# Fitting a helical minibinder to a Streptomyces DUF6302 protein

The site on this DUF6302 family protein from Streptomyces is a patchwork of strands and loops, where oily side chains sit beside charges and backbone polar groups. A binder has to cover the oily parts while finding partners for the polar groups it takes away from water.

Target sequence: MTSSVDLLPAEHAYDFDYFSVRLENHQLLHSSVAVRVFRAPLLAVPVGGRRRGGYFSASEVSIGLAIRNALAGTPGFPNTKLRRALFPDCCHVVEWGETPPDTESDVALGRFYGYSERAIAAHVHQNLSPTRPRRSHIDAFGLSRDQRGKNGRS

Starting binder: RRRRYRRYSAGQRRVIRLALIDAFEEAERDLGEPLTRDERRQIAHRFAEIFDVPISLFEPIIFAA

The binder has 65 residues and three helices. Each round adds mutations to the current lead, the best design so far. All structures and binding changes here come from a computer model, and none is measured.

## Round 1: R3I + E39F + F47Y + V53A

Consider R3I + E39F + F47Y + V53A: predicted affinity falls far below the starting design's, and the model cannot place the binder reliably. In helix 2, binder E39 normally packs against target F38 and forms a salt bridge with target R39. Phenylalanine cannot supply that charge, though the other mutations may share the blame.

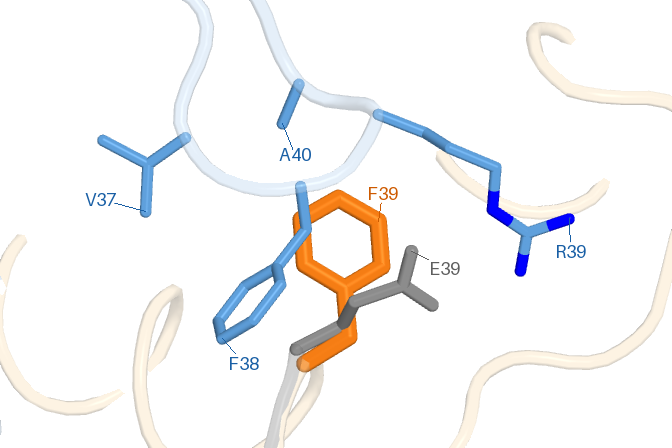
E39F overlaid on the earlier pose near target F38 and R39, with the old side chain gray, the new one orange and target residues blue. The close-ups each come from a single predicted structure, whose polar contacts are dashed; the text counts only contacts that most of the models share.

## Round 2: I16V + Q42W + I55K

Variant I16V + Q42W + I55K has sharply decreased predicted affinity and no dependable pose. In the lead, binder Q42 in helix 2 rests on target V37 and F38 and hydrogen-bonds to target S57 and S59. Bulky tryptophan probably cannot reproduce that fit. The other mutations alter side chains lying against target L128 and D89.

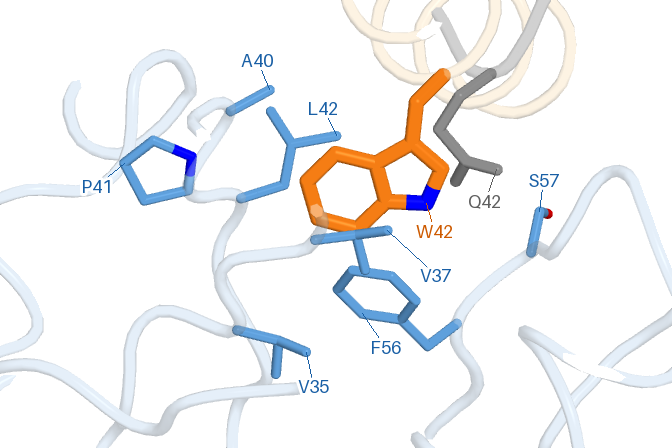
Q42W with target V37, L42, F56 and S57.

## Round 3: R2S + A23Q + E33R

The R2S + A23Q + E33R variant is predicted to lose much of its affinity, and its placement is uncertain. Binder E33, in a loop, pairs with target R39, so arginine here could turn attraction into repulsion. Binder R2 and A23, which pack against target F87 and I138 respectively, change too.

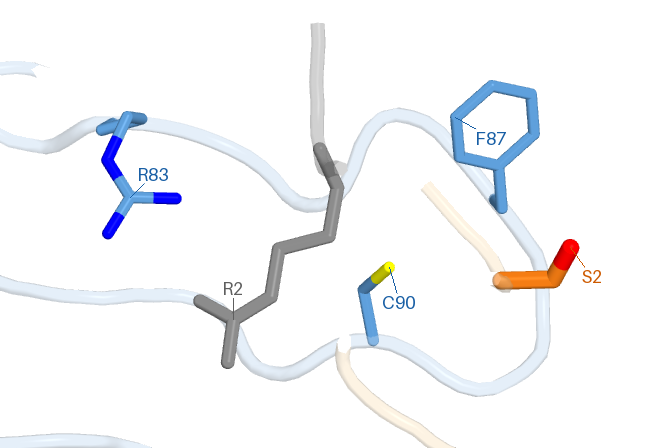
R2S overlaid on the earlier pose near target R83, F87 and C90.

## Round 4: A19R + F47Y

With A19R + F47Y, the current lead is outperformed in predicted binding. Binder A19 in helix 1 only grazes the target, whereas arginine reaches the backbone of target N127 and S129 and lies against target L128. A long hydrogen-bond donor seems well suited to this loop.

Binder Y47 keeps the packing on target F141 but not A140, and binder S56 loses its hydrogen bonds to target D89. Both mutations carry forward, so F47Y alone is unlikely to explain round 1.

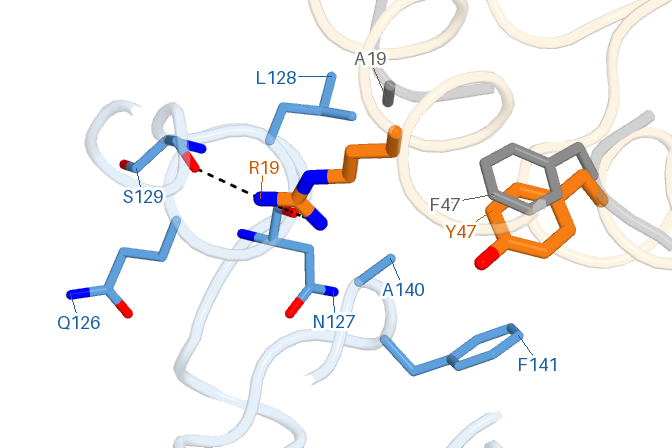
A19R and F47Y with target N127, L128, S129 and F141.

## Round 5: R3H + L31V

Consider R3H + L31V: predicted affinity is greatly lowered. Binder V31 still packs against target R39, as leucine does, and position 3 has little contact to lose. Elsewhere, binder E49 loses its salt bridge to target R83, and binder E39 its packing on target R39. These contacts do not readily explain so large a drop.

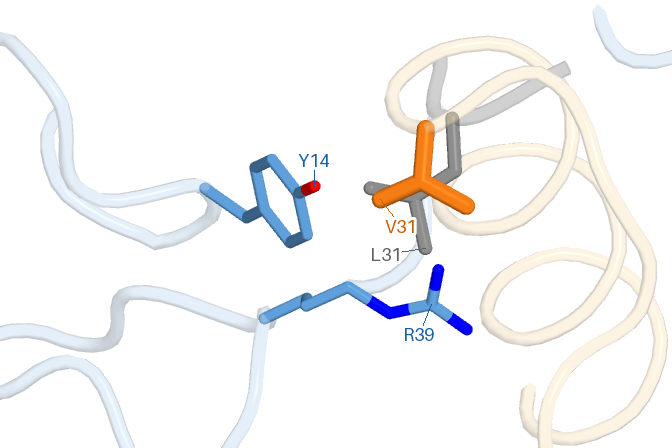
L31V beside target Y14 and R39.

## Round 6: L35R + R46E + I55V

Variant L35R + R46E + I55V binds far more weakly in the prediction, with no trustworthy pose. Binder R46 in helix 2 packs on target L42 and F56 and forms a salt bridge with target D15. Glutamate would face that aspartate with a like charge, while L35R adds positive charge near target R39. Either could hurt.

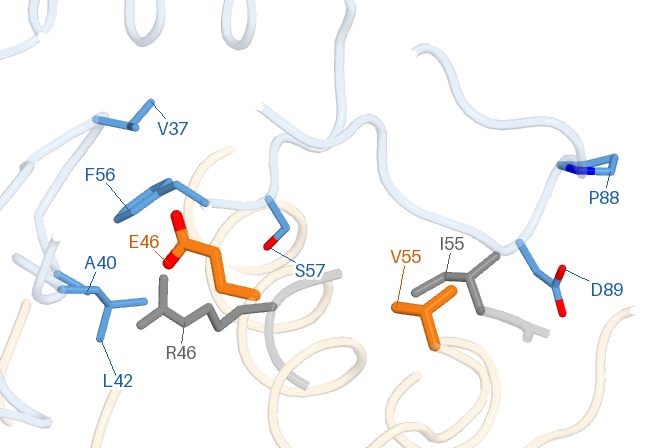
R46E and I55V with target L42, F56, S57 and D89.

## Round 7: A27W + H45Q

The A27W + H45Q variant is expected to lose a great deal of affinity. Binder W27 in helix 1 gains packing on target Y14 and A40, but the pose shifts. Binder H45 lies against target A58, S59 and C91, and glutamine keeps only the C91 contact. Its backbone hydrogen bond to target S57 also goes, suggesting that helix 2 is unseated.

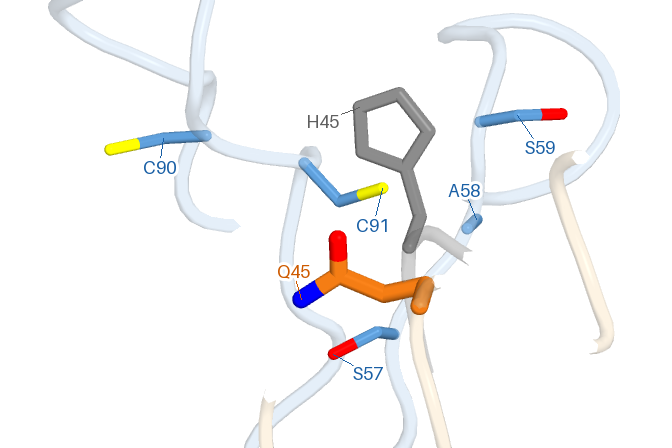
H45Q with target S57, A58, S59 and C91.

## Round 8: R19L + R29H + Q42L + Y47E

If R19L + R29H + Q42L + Y47E goes ahead, the current lead remains by far the better predicted binder. The variant finds no convincing pose. Leucine side chains cannot make the hydrogen bonds of binder R19 and Q42, and glutamate replaces the ring lying on target F141. Any of these losses might matter.

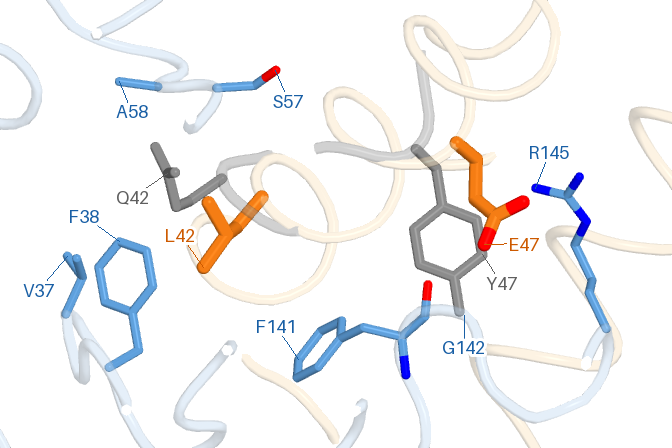
Q42L and Y47E with target V37, F38, S57 and F141.

## Round 9: R1M + Y5F + F51Y

Consider R1M + Y5F + F51Y: predicted affinity is raised. In the binder's N-terminal loop, M1 packs on target L86, and F5 trades a hydrogen bond to the target D89 backbone for packing on D89 and C90. Binder Y51 touches target L128 more lightly than phenylalanine does.

The pose shifts, and binder S56 regains its hydrogen bonds to target D89. A snugger fit around that loop may explain the gain. All three mutations join the lead.

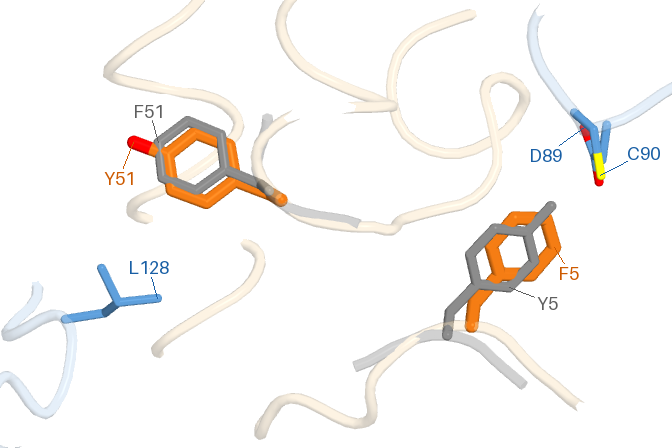
Y5F and F51Y with target D89, C90 and L128.

## Round 10: E26K + Y47W + A48F

Variant E26K + Y47W + A48F shows a steep decrease in predicted affinity and cannot be positioned with confidence. Binder Y47 already packs on target F141, and binder A48 brushes target C91, so enlarging both may crowd helix 2. E26K also reverses a charge near target A140.

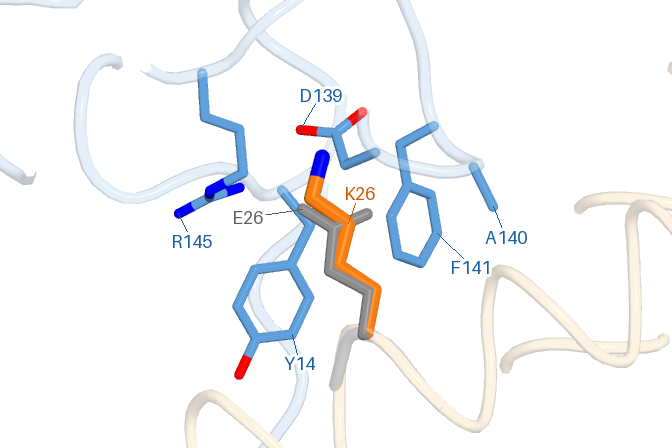
E26K overlaid on the earlier pose near target D139, A140, F141 and R145.

## Round 11: D22W + L31Q + H45Y

The D22W + L31Q + H45Y variant is predicted to lose affinity heavily, leaving its pose unresolved. Binder D22 has no lasting contact, but L31 packs against target R39 and H45 against target A58, S59 and C91. Together with round 7, this hints that histidine fits particularly well, although neither round isolates it.

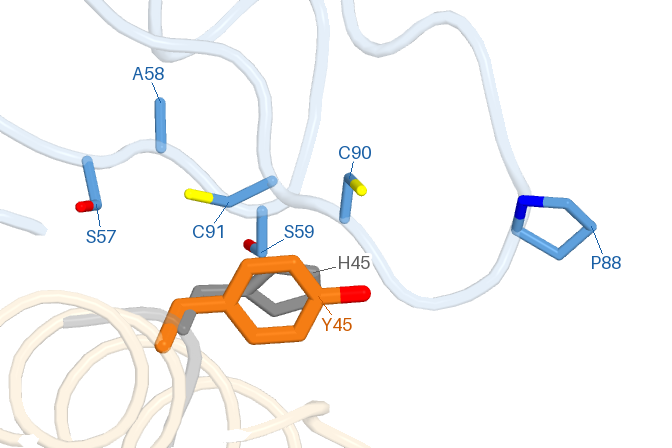
H45Y with target A58, S59 and C91.

## Round 12: R6A + R29W + R41K

With R6A + R29W + R41K, the current lead stays far ahead in predicted binding. Binder A6 gives up the salt bridge to target D106, and W29 merely skims target H137. In helix 2, binder K41 still packs on target S59 but loses arginine's hydrogen bond to that backbone and its salt bridge to target E60. The pose shifts as well. Arginine's reach and forked tip may matter beyond its charge.

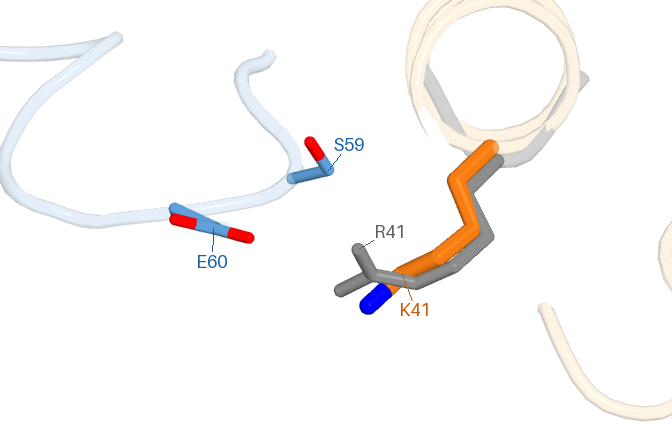
R41K beside target S59 and E60.

## Round 13: R3M + D22E + R41Y + Q42I

Consider R3M + D22E + R41Y + Q42I: predicted affinity is much lower, and no reliable complex emerges. The mutations remove binder R3's salt bridge to target E104 and replace both binder side chains that hydrogen-bond to target S59. Bulky, less polar residues probably leave that stretch of backbone without good partners.

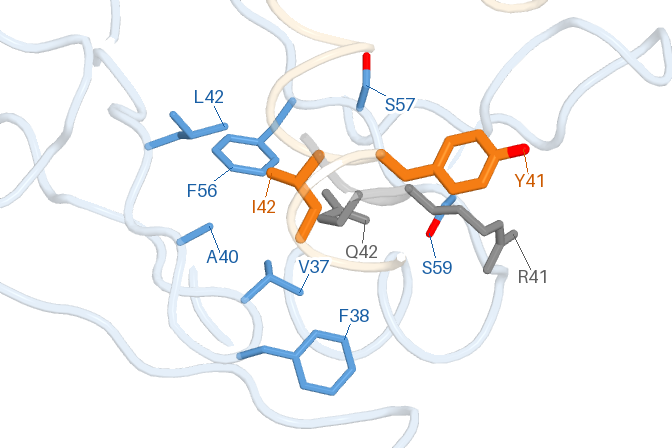
Q42I and R41Y with target V37, F38, S57 and S59.

## Round 14: M1H + E26D + E49Y

Variant M1H + E26D + E49Y has increased predicted affinity and becomes the lead. Binder E49 in helix 2 packs on target Y55 and V93 and forms a salt bridge with target R83. Tyrosine keeps that packing, adds target C91 and hydrogen-bonds to R83. A ring with a polar tip plausibly suits this oily patch with its charged edge.

Binder H1 lets go of target L86 and D26 makes only glancing contact, but the pose also shifts, so credit remains uncertain.

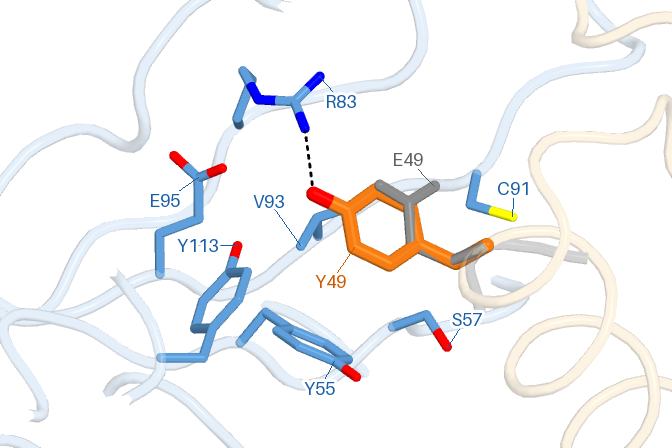
E49Y among target Y55, R83, C91 and V93.

## Round 15: R6Q + A27L + P34F

The R6Q + A27L + P34F variant is predicted to keep roughly the same affinity, and the lead stays. Binder L27 adds target A40 to its packing on target Y14, while F34 retains the backbone hydrogen bond to target R39. Binder Q6 drops the salt bridge to target D106, but binder R4 takes it over, perhaps compensating. Binder F5 loses its packing.

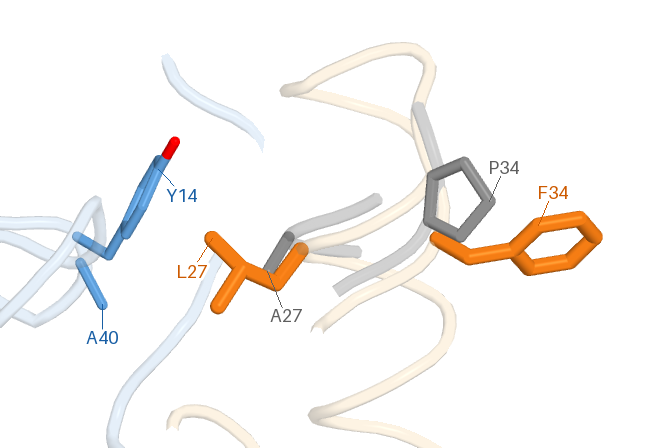
A27L and P34F with target Y14 and A40.

## Round 16: I21R + A27L + I50D + I61L

If I21R + A27L + I50D + I61L goes ahead, the current lead is overtaken in predicted affinity. Binder L27 now spans target Y14 and F141, where alanine reaches only Y14. Binder D50 in helix 2 hydrogen-bonds to target Y55, which isoleucine hardly touches.

These gains may outweigh the like charge that binder R21 brings near target R134. Binder L61 stays off the interface. All four carry forward, though round 15 cautions against crediting A27L alone.

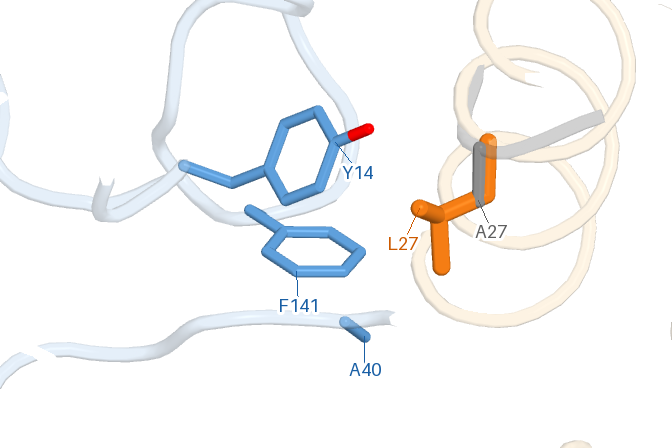
A27L with target Y14, A40 and F141.

## Round 17: T36D + D38I

Consider T36D + D38I: predicted affinity is essentially unchanged, so neither is kept. Binder I38 packs on target F38 just as aspartate does, and loop residue D36 loses only a faint contact with target R39. Neither position seems very selective.

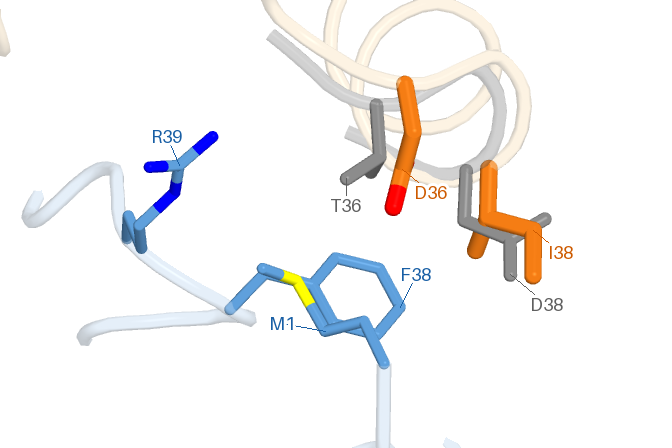
D38I and T36D near target F38 and R39.

## Round 18: R19L + Y49G + Y51F

Variant R19L + Y49G + Y51F has decreased predicted affinity. Binder L19 loses the hydrogen bond to target N127. Binder G49 gives up the packing on target Y55, C91 and V93 and the hydrogen bond to target R83. Binder F51 turns from target L128 to F141. The loss supports a role for R19 and Y49 without separating them.

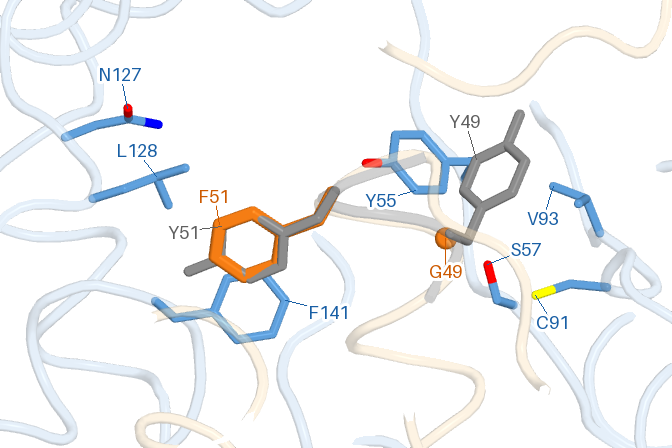
Y49G and Y51F with target Y55, C91, V93, L128 and F141.

## Round 19: V15Y + I43L + S56H

The V15Y + I43L + S56H variant is expected to roughly match the current lead's affinity, and is not adopted. The pose shifts, and binder position 15 swaps target L128 for P130. Binder L43 still packs on target F141, and H56 keeps the hydrogen bonds to target D89 while adding packing. Contacts are largely preserved or exchanged, which may explain the tie.

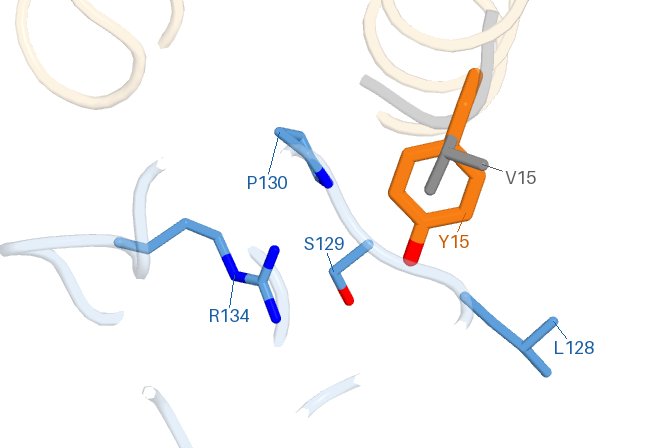
V15Y near target L128, P130 and R134.

## The final design

The best design comes from round 16, with a confidently modelled interface and far better predicted binding than the start. It carries R1H + Y5F + A19R + I21R + E26D + A27L + F47Y + E49Y + I50D + F51Y + I61L.

Final binder: HRRRFRRYSAGQRRVIRLRLRDAFEDLERDLGEPLTRDERRQIAHRYAYDYDVPISLFEPLIFAA

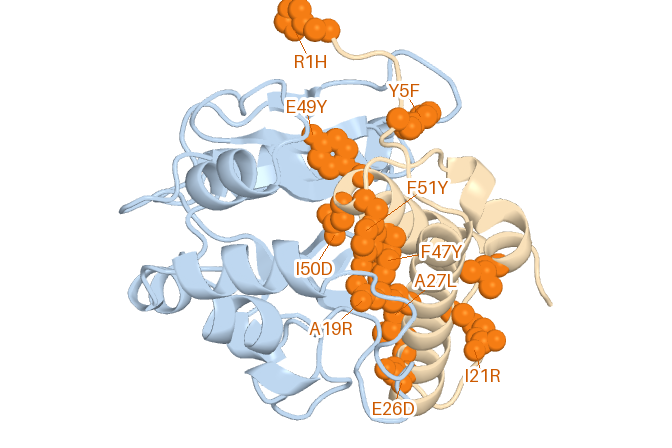
The final complex, with the target pale blue, the binder pale orange and side chains that differ from the start as orange spheres.

## What this target wants

The predictions favor keeping the polar core of helix 2: binder R41, Q42, H45 and R46, set against target S57 through E60 and D15. Every variant altering one of them does far worse, though always alongside other mutations.

Around that core, they favor tyrosine at binder 49 for target Y55, R83, C91 and V93, with a hydrogen-bond acceptor at 50 for target Y55. Target F141 is best served by moderate hydrophobic side chains at binder 27 and 43 and a phenylalanine or tyrosine at 47. Target N127 suits arginine at binder 19. Target D89 pairs with the backbone of binder 55 and a hydrogen-bonding side chain at 56, and target R39 with acids at binder 33 and 39.

The computed results argue against reversing charges in salt bridges, replacing the core's hydrogen-bonding side chains with oily ones, or placing tryptophan in already close-packed positions.